Editing a nanobody against the toxin RelE

The target is the addiction module toxin RelE from Treponema: MAKKREFHEDEFEKIRLIPEAAEEYKKLDGSIKIEVDKKLAKLDKNPFLGFPLGNKANMDLTGFYKLYACGKSVRIVYRLLTPEKVEIIEVWGIGKRENMEAYKDVDDRKN

The starting nanobody, numbered sequentially along its chain, is: EVQLVESGGGLVQAGGSLRLSCVASGIDIENRPMAWYRQPPGNERDWVATISGSTLYYADSVKGRFTVSRDNAKNTLYLQMNSLEPEDTATYYCWDYISKIWGQGTLVTVSS

Computed backbone of the complex, before any changes:
Amino acid sequence: MAKKREFHEDEFEKIRLIPEAAEEYKKLDGSIKIEVDKKLAKLDKNPFLGFPLGNKANMDLTGFYKLYACGKSVRIVYRLLTPEKVEIIEVWGIGKRENMEAYKDVDDRKN
Amino acid sequence: EVQLVESGGGLVQAGGSLRLSCVASGIDIENRPMAWYRQPPGNERDWVATISGSTLYYADSVKGRFTVSRDNAKNTLYLQMNSLEPEDTATYYCWDYISKIWGQGTLVTVSS
Repeated sequence: MAKKREFHEDEFEKIRLIPEAAEEYKKLDGSIKIEVDKKLAKLDKNPFLGFPLGNKANMDLTGFYKLYACGKSVRIVYRLLTPEKVEIIEVWGIGKRENMEAYKDVDDRKN
Repeated sequence: EVQLVESGGGLVQAGGSLRLSCVASGIDIENRPMAWYRQPPGNERDWVATISGSTLYYADSVKGRFTVSRDNAKNTLYLQMNSLEPEDTATYYCWDYISKIWGQGTLVTVSS
């Protein structure tokens, strides 16, 4: 039985996954988790690496950012809690790029 | 109302230099997190550099060639671009992380 890779939040200075994003991480293939961890490590050192999101159809994602992993096949959606200090990078979604569900899921989680 | 107005773009030969300006109004840029992004023709907008307080961040592709800075008296953000390459050809945009406002952009064309 192969051992499932887990997310090790304590290895990051600023990265925190909300519970929904942690569940999404758990469902990723092990090779995808490795690539996501590498990208998150880069983000931890450079919180400004991502691209700012805005209004999109019936969704308001202003204040969130997107970052790609796995050659742009996987999307990470996050926000900066205090952009002037950047103490916490809060990851709100991790999923396949081709699926608009990741954006819709993040929008729903804002309640 | 917050406005960001970029200028200083133009045509330059490879190896050359150019300084972009972003004049801000409606905000005080001192210590404020602000960035430069660029959009190459036919491509998505990419992050270039960020200044936040005294900390500077750069994309790997521009490290050592580009310098972000600001002049608080002129309320202006700068991007000094040296050793320009054709791959640097893009529309360059100023971004304010707090107000979440983009500038209109300034075109930089680097010829070989």

All structures, and every verdict on whether an edit strengthens, weakens or maintains binding, come from computation rather than measurement.

1. The first mutant, T50I, is predicted to be a large step back from the starting design, our initial baseline. The binder's T50, in CDR2, rests against the target's F48. Isoleucine replaces its hydroxyl with a larger hydrocarbon group, ordinarily a reasonable partner for a phenyl ring. Yet the mutant cannot be placed reliably on the target, so no new contacts explain the loss.

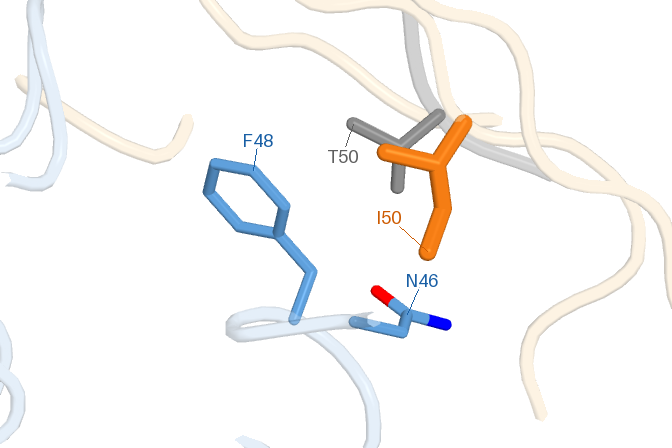
T50I beside target N46 and F48, with the old side chain in gray, the new one in orange and target residues in blue. Each close-up shows one of several predicted models, with close polar atoms joined by dashes; a bond that most other predictions lack is treated as absent in the text.

2. In silico, P33I, Y57L, Y97W and K100L together should sharply lower affinity. The original binder residues all touch the target: P33 in CDR1 meets P83 and E84, and Y57 in CDR2 covers N46, P47 and F48. In CDR3, Y97 meets target F48 and Y65, and K100 meets target T62 and G63. With all three loops altered, no dependable pose emerges, and no single edit can be blamed.

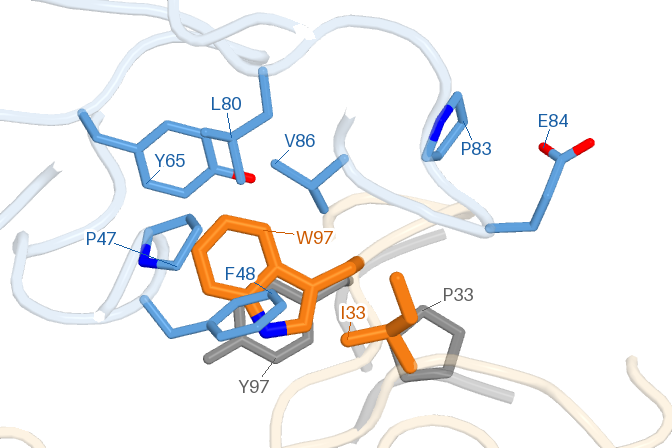
Y97W and P33I near target F48, Y65, P83 and E84.

3. T50R is worth a look for its predicted effect, a severe loss of binding. A long, positively charged side chain replaces the compact threonine beside target F48, and the binding mode becomes uncertain. Arginine's length or charge may be hard to accommodate there.

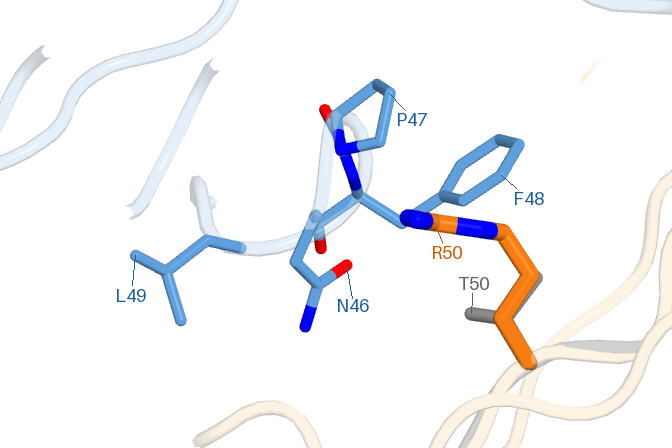
T50R laid onto the baseline pose, with target N46, P47, F48 and L49.

4. The computed effect of T50D, S52I, Y58V and Y97D on binding is strongly negative. Binder T50, S52 and Y97 all lean on target F48, while Y58 in CDR2 only grazes target N46. Bringing two carboxylates toward a nonpolar ring could be costly, since they must shed water, but the mutant has no reliable pose to confirm this.

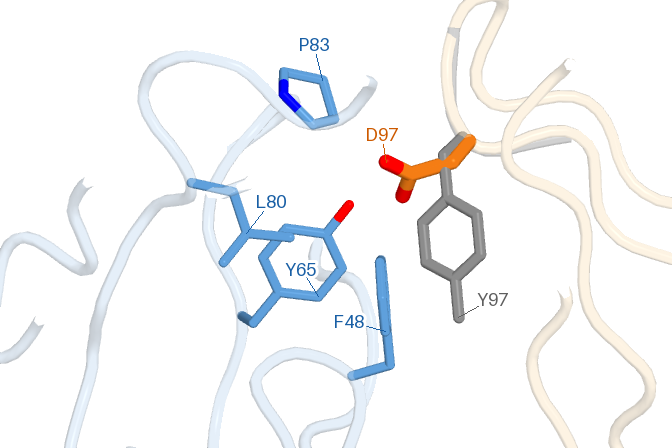
Y97D laid onto the baseline pose, with target F48, Y65, L80 and P83.

5. The mutant with S52P, Y57F, Y97N and K100F is a large predicted regression, again without a convincing pose. Three of the binder's partners for target F48 change, as does its contact with target T62 and G63. Proline may constrain CDR2, and asparagine removes an aromatic surface from CDR3, but their effects cannot be separated here.

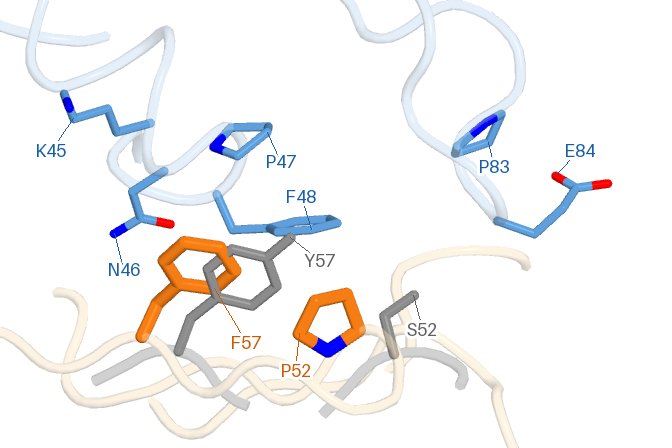
Y57F and S52P near target N46, P47, F48 and P83.

6. In silico, Y97E should lower affinity. This edit isolates the binder tyrosine that lies against target F48 and Y65. Glutamate offers a charge in place of a broad ring, probably a poor match for two aromatic neighbours, and the mutant's placement is uncertain. The starting design remains the baseline.

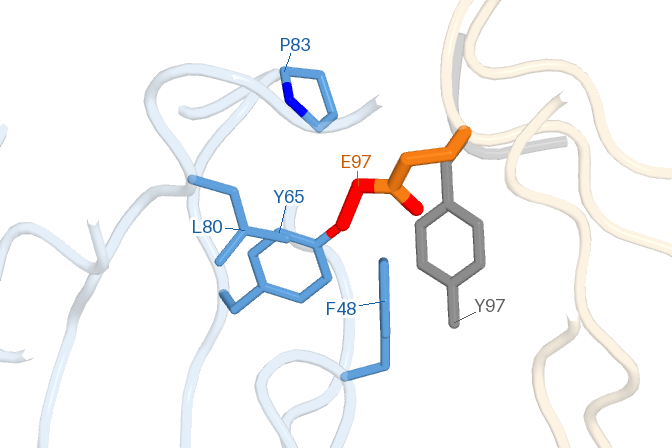
Y97E with target F48, Y65, L80 and P83.

7. K100N is worth a look for its predicted effect, a gain in binding. The CDR3 lysine touches target T62 and G63, whereas asparagine keeps only T62, and the binder's framework W47 also loses its contact with target N46. These losses do not explain a gain; perhaps the site prefers a neutral amide to a positive charge. This mutant becomes the baseline.

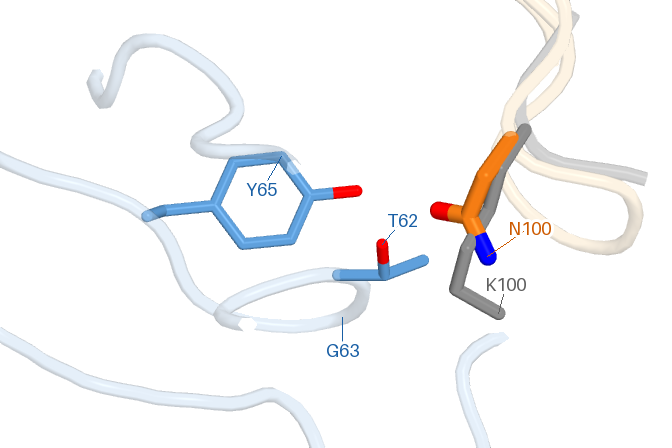
K100N with target T62, G63 and Y65.

8. The computed effect of E30S, T50I, S54T and N100Q on binding is positive. Glutamine, one methylene longer than asparagine, keeps the contact with target T62 and adds hydrogen bonds to the target's G63 backbone and to Y65. Binder I50 rests on target F48 as threonine does, while positions 30 in CDR1 and 54 in CDR2 make no lasting contact before or after. Elsewhere, binder P33 gains target F48, binder W47 loses it, and binder Y37 loses its hydrogen bond to the target's G50 backbone. The new hydrogen bonds are a plausible source of the gain, though no edit is isolated. All four enter the baseline, including T50I, whose harm in the first mutant evidently depends on context.

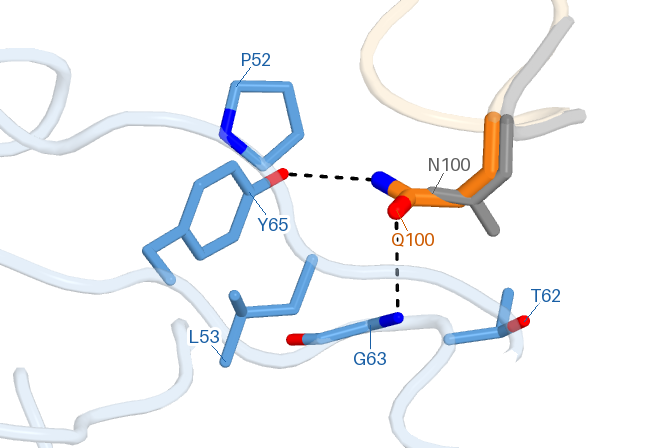
N100Q with target P52, L53, T62, G63 and Y65.

9. The I98V mutant is predicted to be about level with the baseline. In CDR3, isoleucine touches target P83 and E84, while valine, one carbon smaller, reaches only E84. That particular contact with P83 seems to contribute little. The baseline keeps I98.

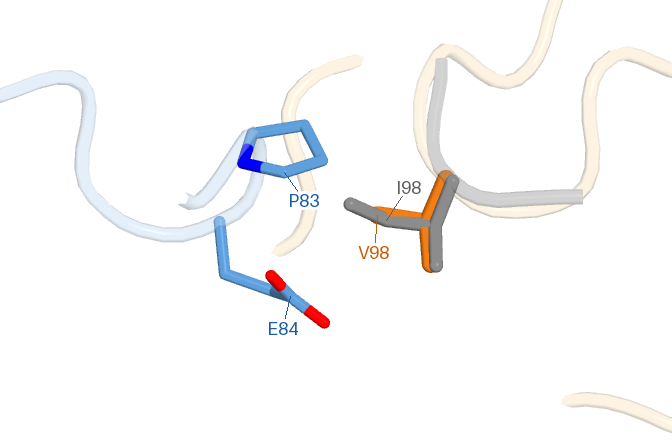
I98V with target P83 and E84.

10. In silico, D28I, S30R, I50T and Q100H should lower affinity. Histidine touches target T62 and G63 but makes neither of glutamine's hydrogen bonds. Binder position 50 still meets target F48, and CDR1 positions 28 and 30 still lack steady contacts. Binder Y37 regains its bond to target G50, binder W47 regains target F48, and binder P33 trades target F48 for P83. Losing glutamine's bonds may outweigh these recoveries, although any of the four edits could contribute. None is kept.

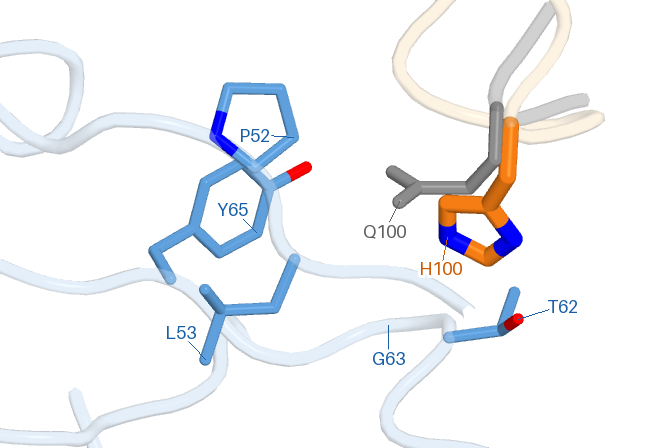
Q100H with target P52, L53, T62, G63 and Y65.

11. P33M is worth a look for its predicted effect, a steep drop in binding. In the baseline, this CDR1 proline sits against target F48 and E84; with methionine, no trustworthy pose is found. Proline is compact and restricts the backbone, and a long, flexible replacement may disturb both the fit and the loop's shape.

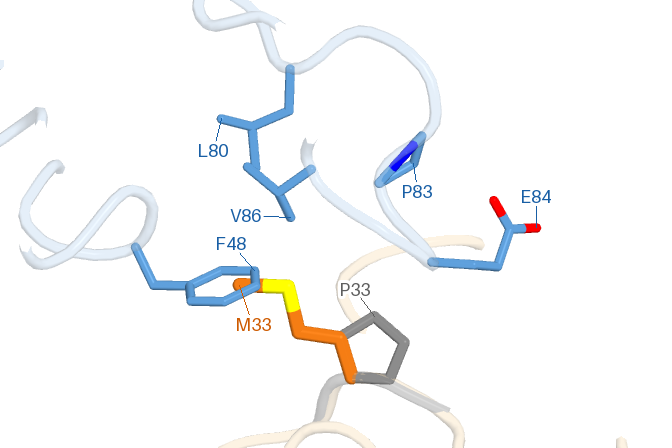
P33M laid onto the baseline pose, near target F48, P83 and E84.

12. The computed effect of Y97R on binding is strongly negative. The binder's ring against target F48 and Y65 gives way to a positive charge, and the pose becomes unreliable. Arginine can stack on aromatic rings, but with glutamate also unfavorable, this site appears to prefer tyrosine to either charge.

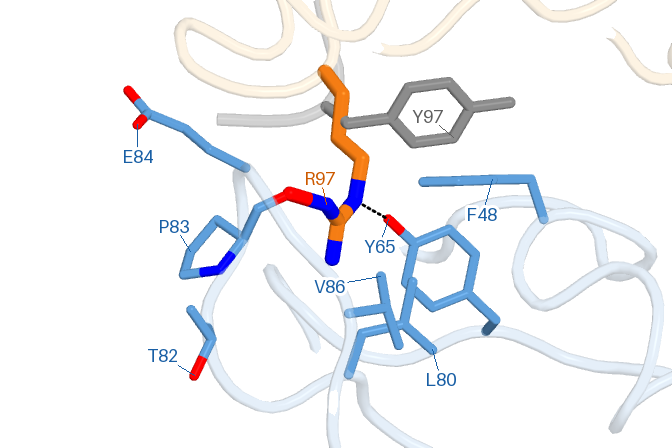
Y97R near target F48, Y65, L80 and P83.

13. The R32H mutant is a predicted improvement on the baseline. This CDR1 arginine has no persistent target contact, and histidine only brushes target E84, so contacts hardly explain the gain. An indirect effect on the loop that carries binder P33 is possible. R32H joins the baseline.

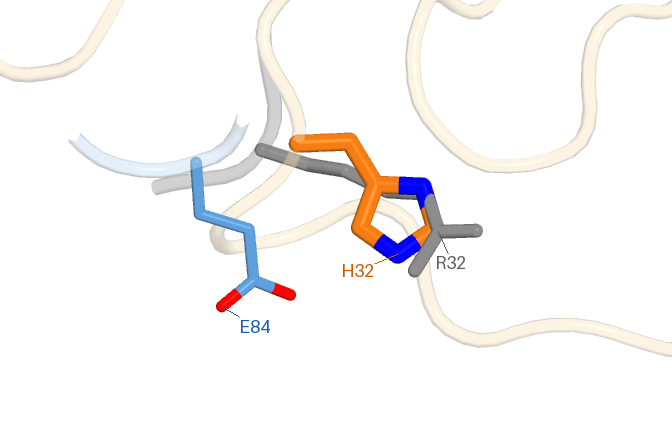
R32H with target E84.

14. In silico, Y57F should leave affinity about the same. Either ring at this CDR2 position lies against target N46 and F48, which suggests that the hydroxyl adds little. It also makes Y57F an unlikely sole cause of the fifth mutant's loss. The baseline keeps Y57.

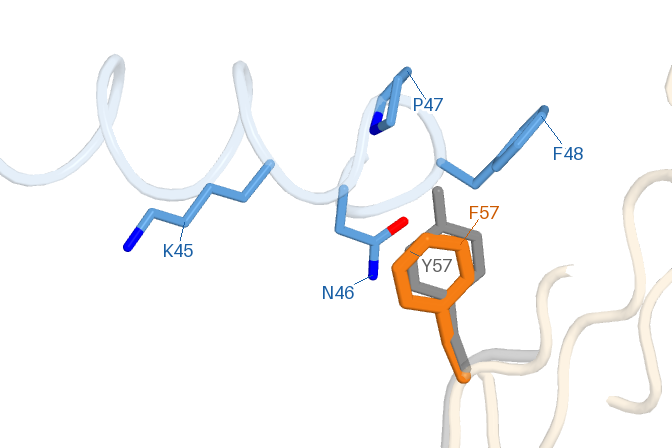
Y57F with target K45, N46, P47 and F48.

15. N31G is worth a look for its predicted effect, essentially no change in binding. The CDR1 asparagine forms a hydrogen bond with target E84, while glycine makes no stable contact. Water may satisfy the glutamate nearly as well, so a modelled hydrogen bond need not bring a net benefit. N31 stays.

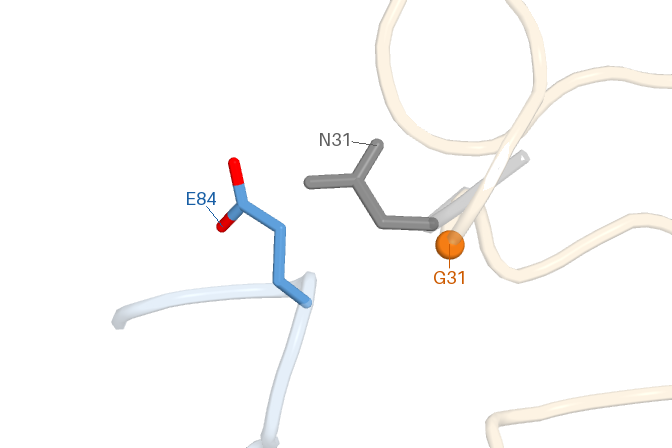
N31G with target E84.

16. The computed effect of P33L on binding is strongly negative. The binder's proline now nestles against target F48, P83 and E84, and the leucine mutant has no well-defined placement. As with methionine, being hydrophobic does not seem enough to replace the small ring.

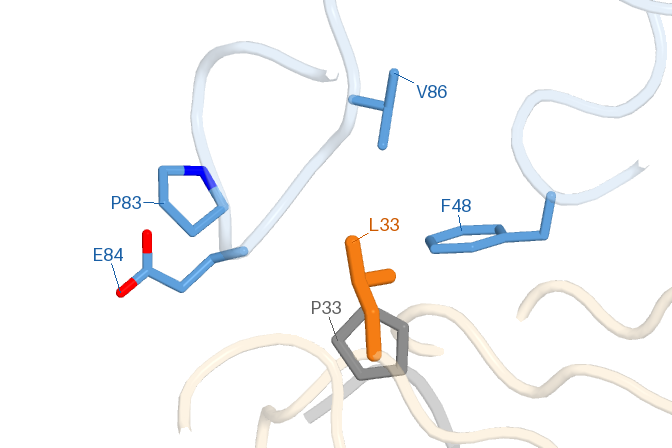
P33L with target F48, P83, E84 and V86.

17. The mutant with P33I alone is predicted to fall far below the baseline. Isoleucine touches the same target residues as proline, F48, P83 and E84, so the contacts do not account for the loss. All three larger replacements fare badly, which points toward proline's size or backbone constraint.

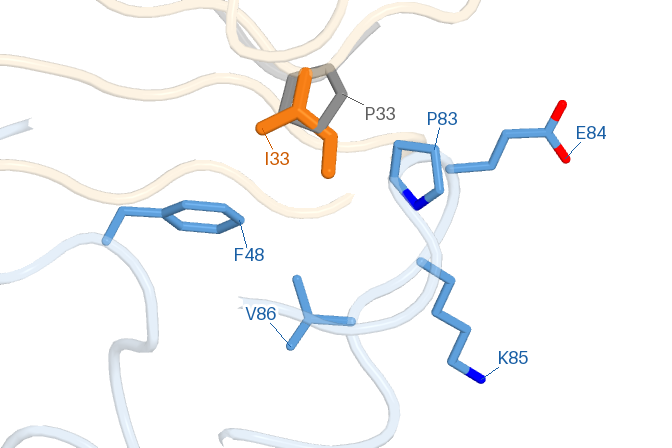
P33I with target F48, P83, E84, K85 and V86.

18. In silico, Y97Q should greatly lower affinity. Glutamine keeps the contacts with target F48 and Y65 and even adds a hydrogen bond to Y65. That bond apparently cannot make up for tyrosine's broad aromatic face, in line with the glutamate and arginine mutants. The baseline keeps Y97.

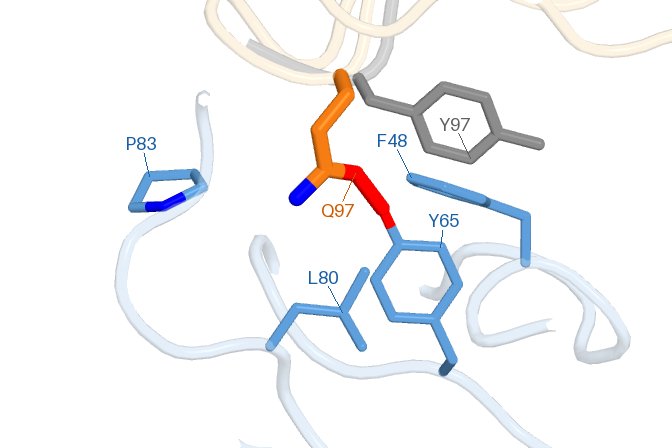
Y97Q with target F48, Y65, L80 and P83.

The best design carries E30S, R32H, T50I, S54T and K100Q relative to the start. It has a confidently modelled interface and is predicted to bind far better than the starting nanobody.

Its sequence is: EVQLVESGGGLVQAGGSLRLSCVASGIDISNHPMAWYRQPPGNERDWVAIISGTTLYYADSVKGRFTVSRDNAKNTLYLQMNSLEPEDTATYYCWDYISQIWGQGTLVTVSS

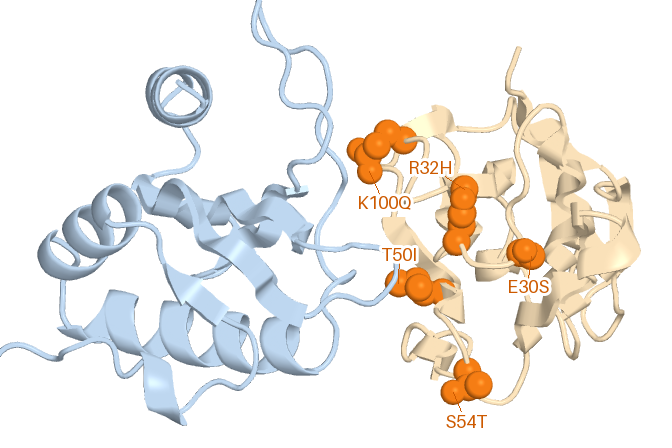
The final complex, with the target in pale blue, the binder in pale orange and the side chains that differ from the start as orange spheres.

The predictions favor a binder that surrounds the target's F48, here with P33, I50, S52, Y57 and Y97. The framework covers a neighbouring loop stretch: binder Y37, R45 and W102 meet target F51, and binder W47 meets target L49. Binder Y37 and W102 also join W95 of CDR3 against target P52, while binder E44 forms a salt bridge with target K72. None of these framework contacts is tested by a direct edit.

The clearest predicted preferences in the binder are a compact proline at 33 and tyrosine at 97. At 100, a neutral amide is favored, with glutamine able to hydrogen-bond to the target's G63 backbone and Y65, and at 32 histidine is preferred to arginine. Glycine at 31, phenylalanine at 57 and valine at 98 are each tolerated, while isoleucine at 50 depends on the surrounding sequence. The predictions argue against larger hydrophobic side chains at 33, arginine at 50, and charged or amide replacements for the ring at 97.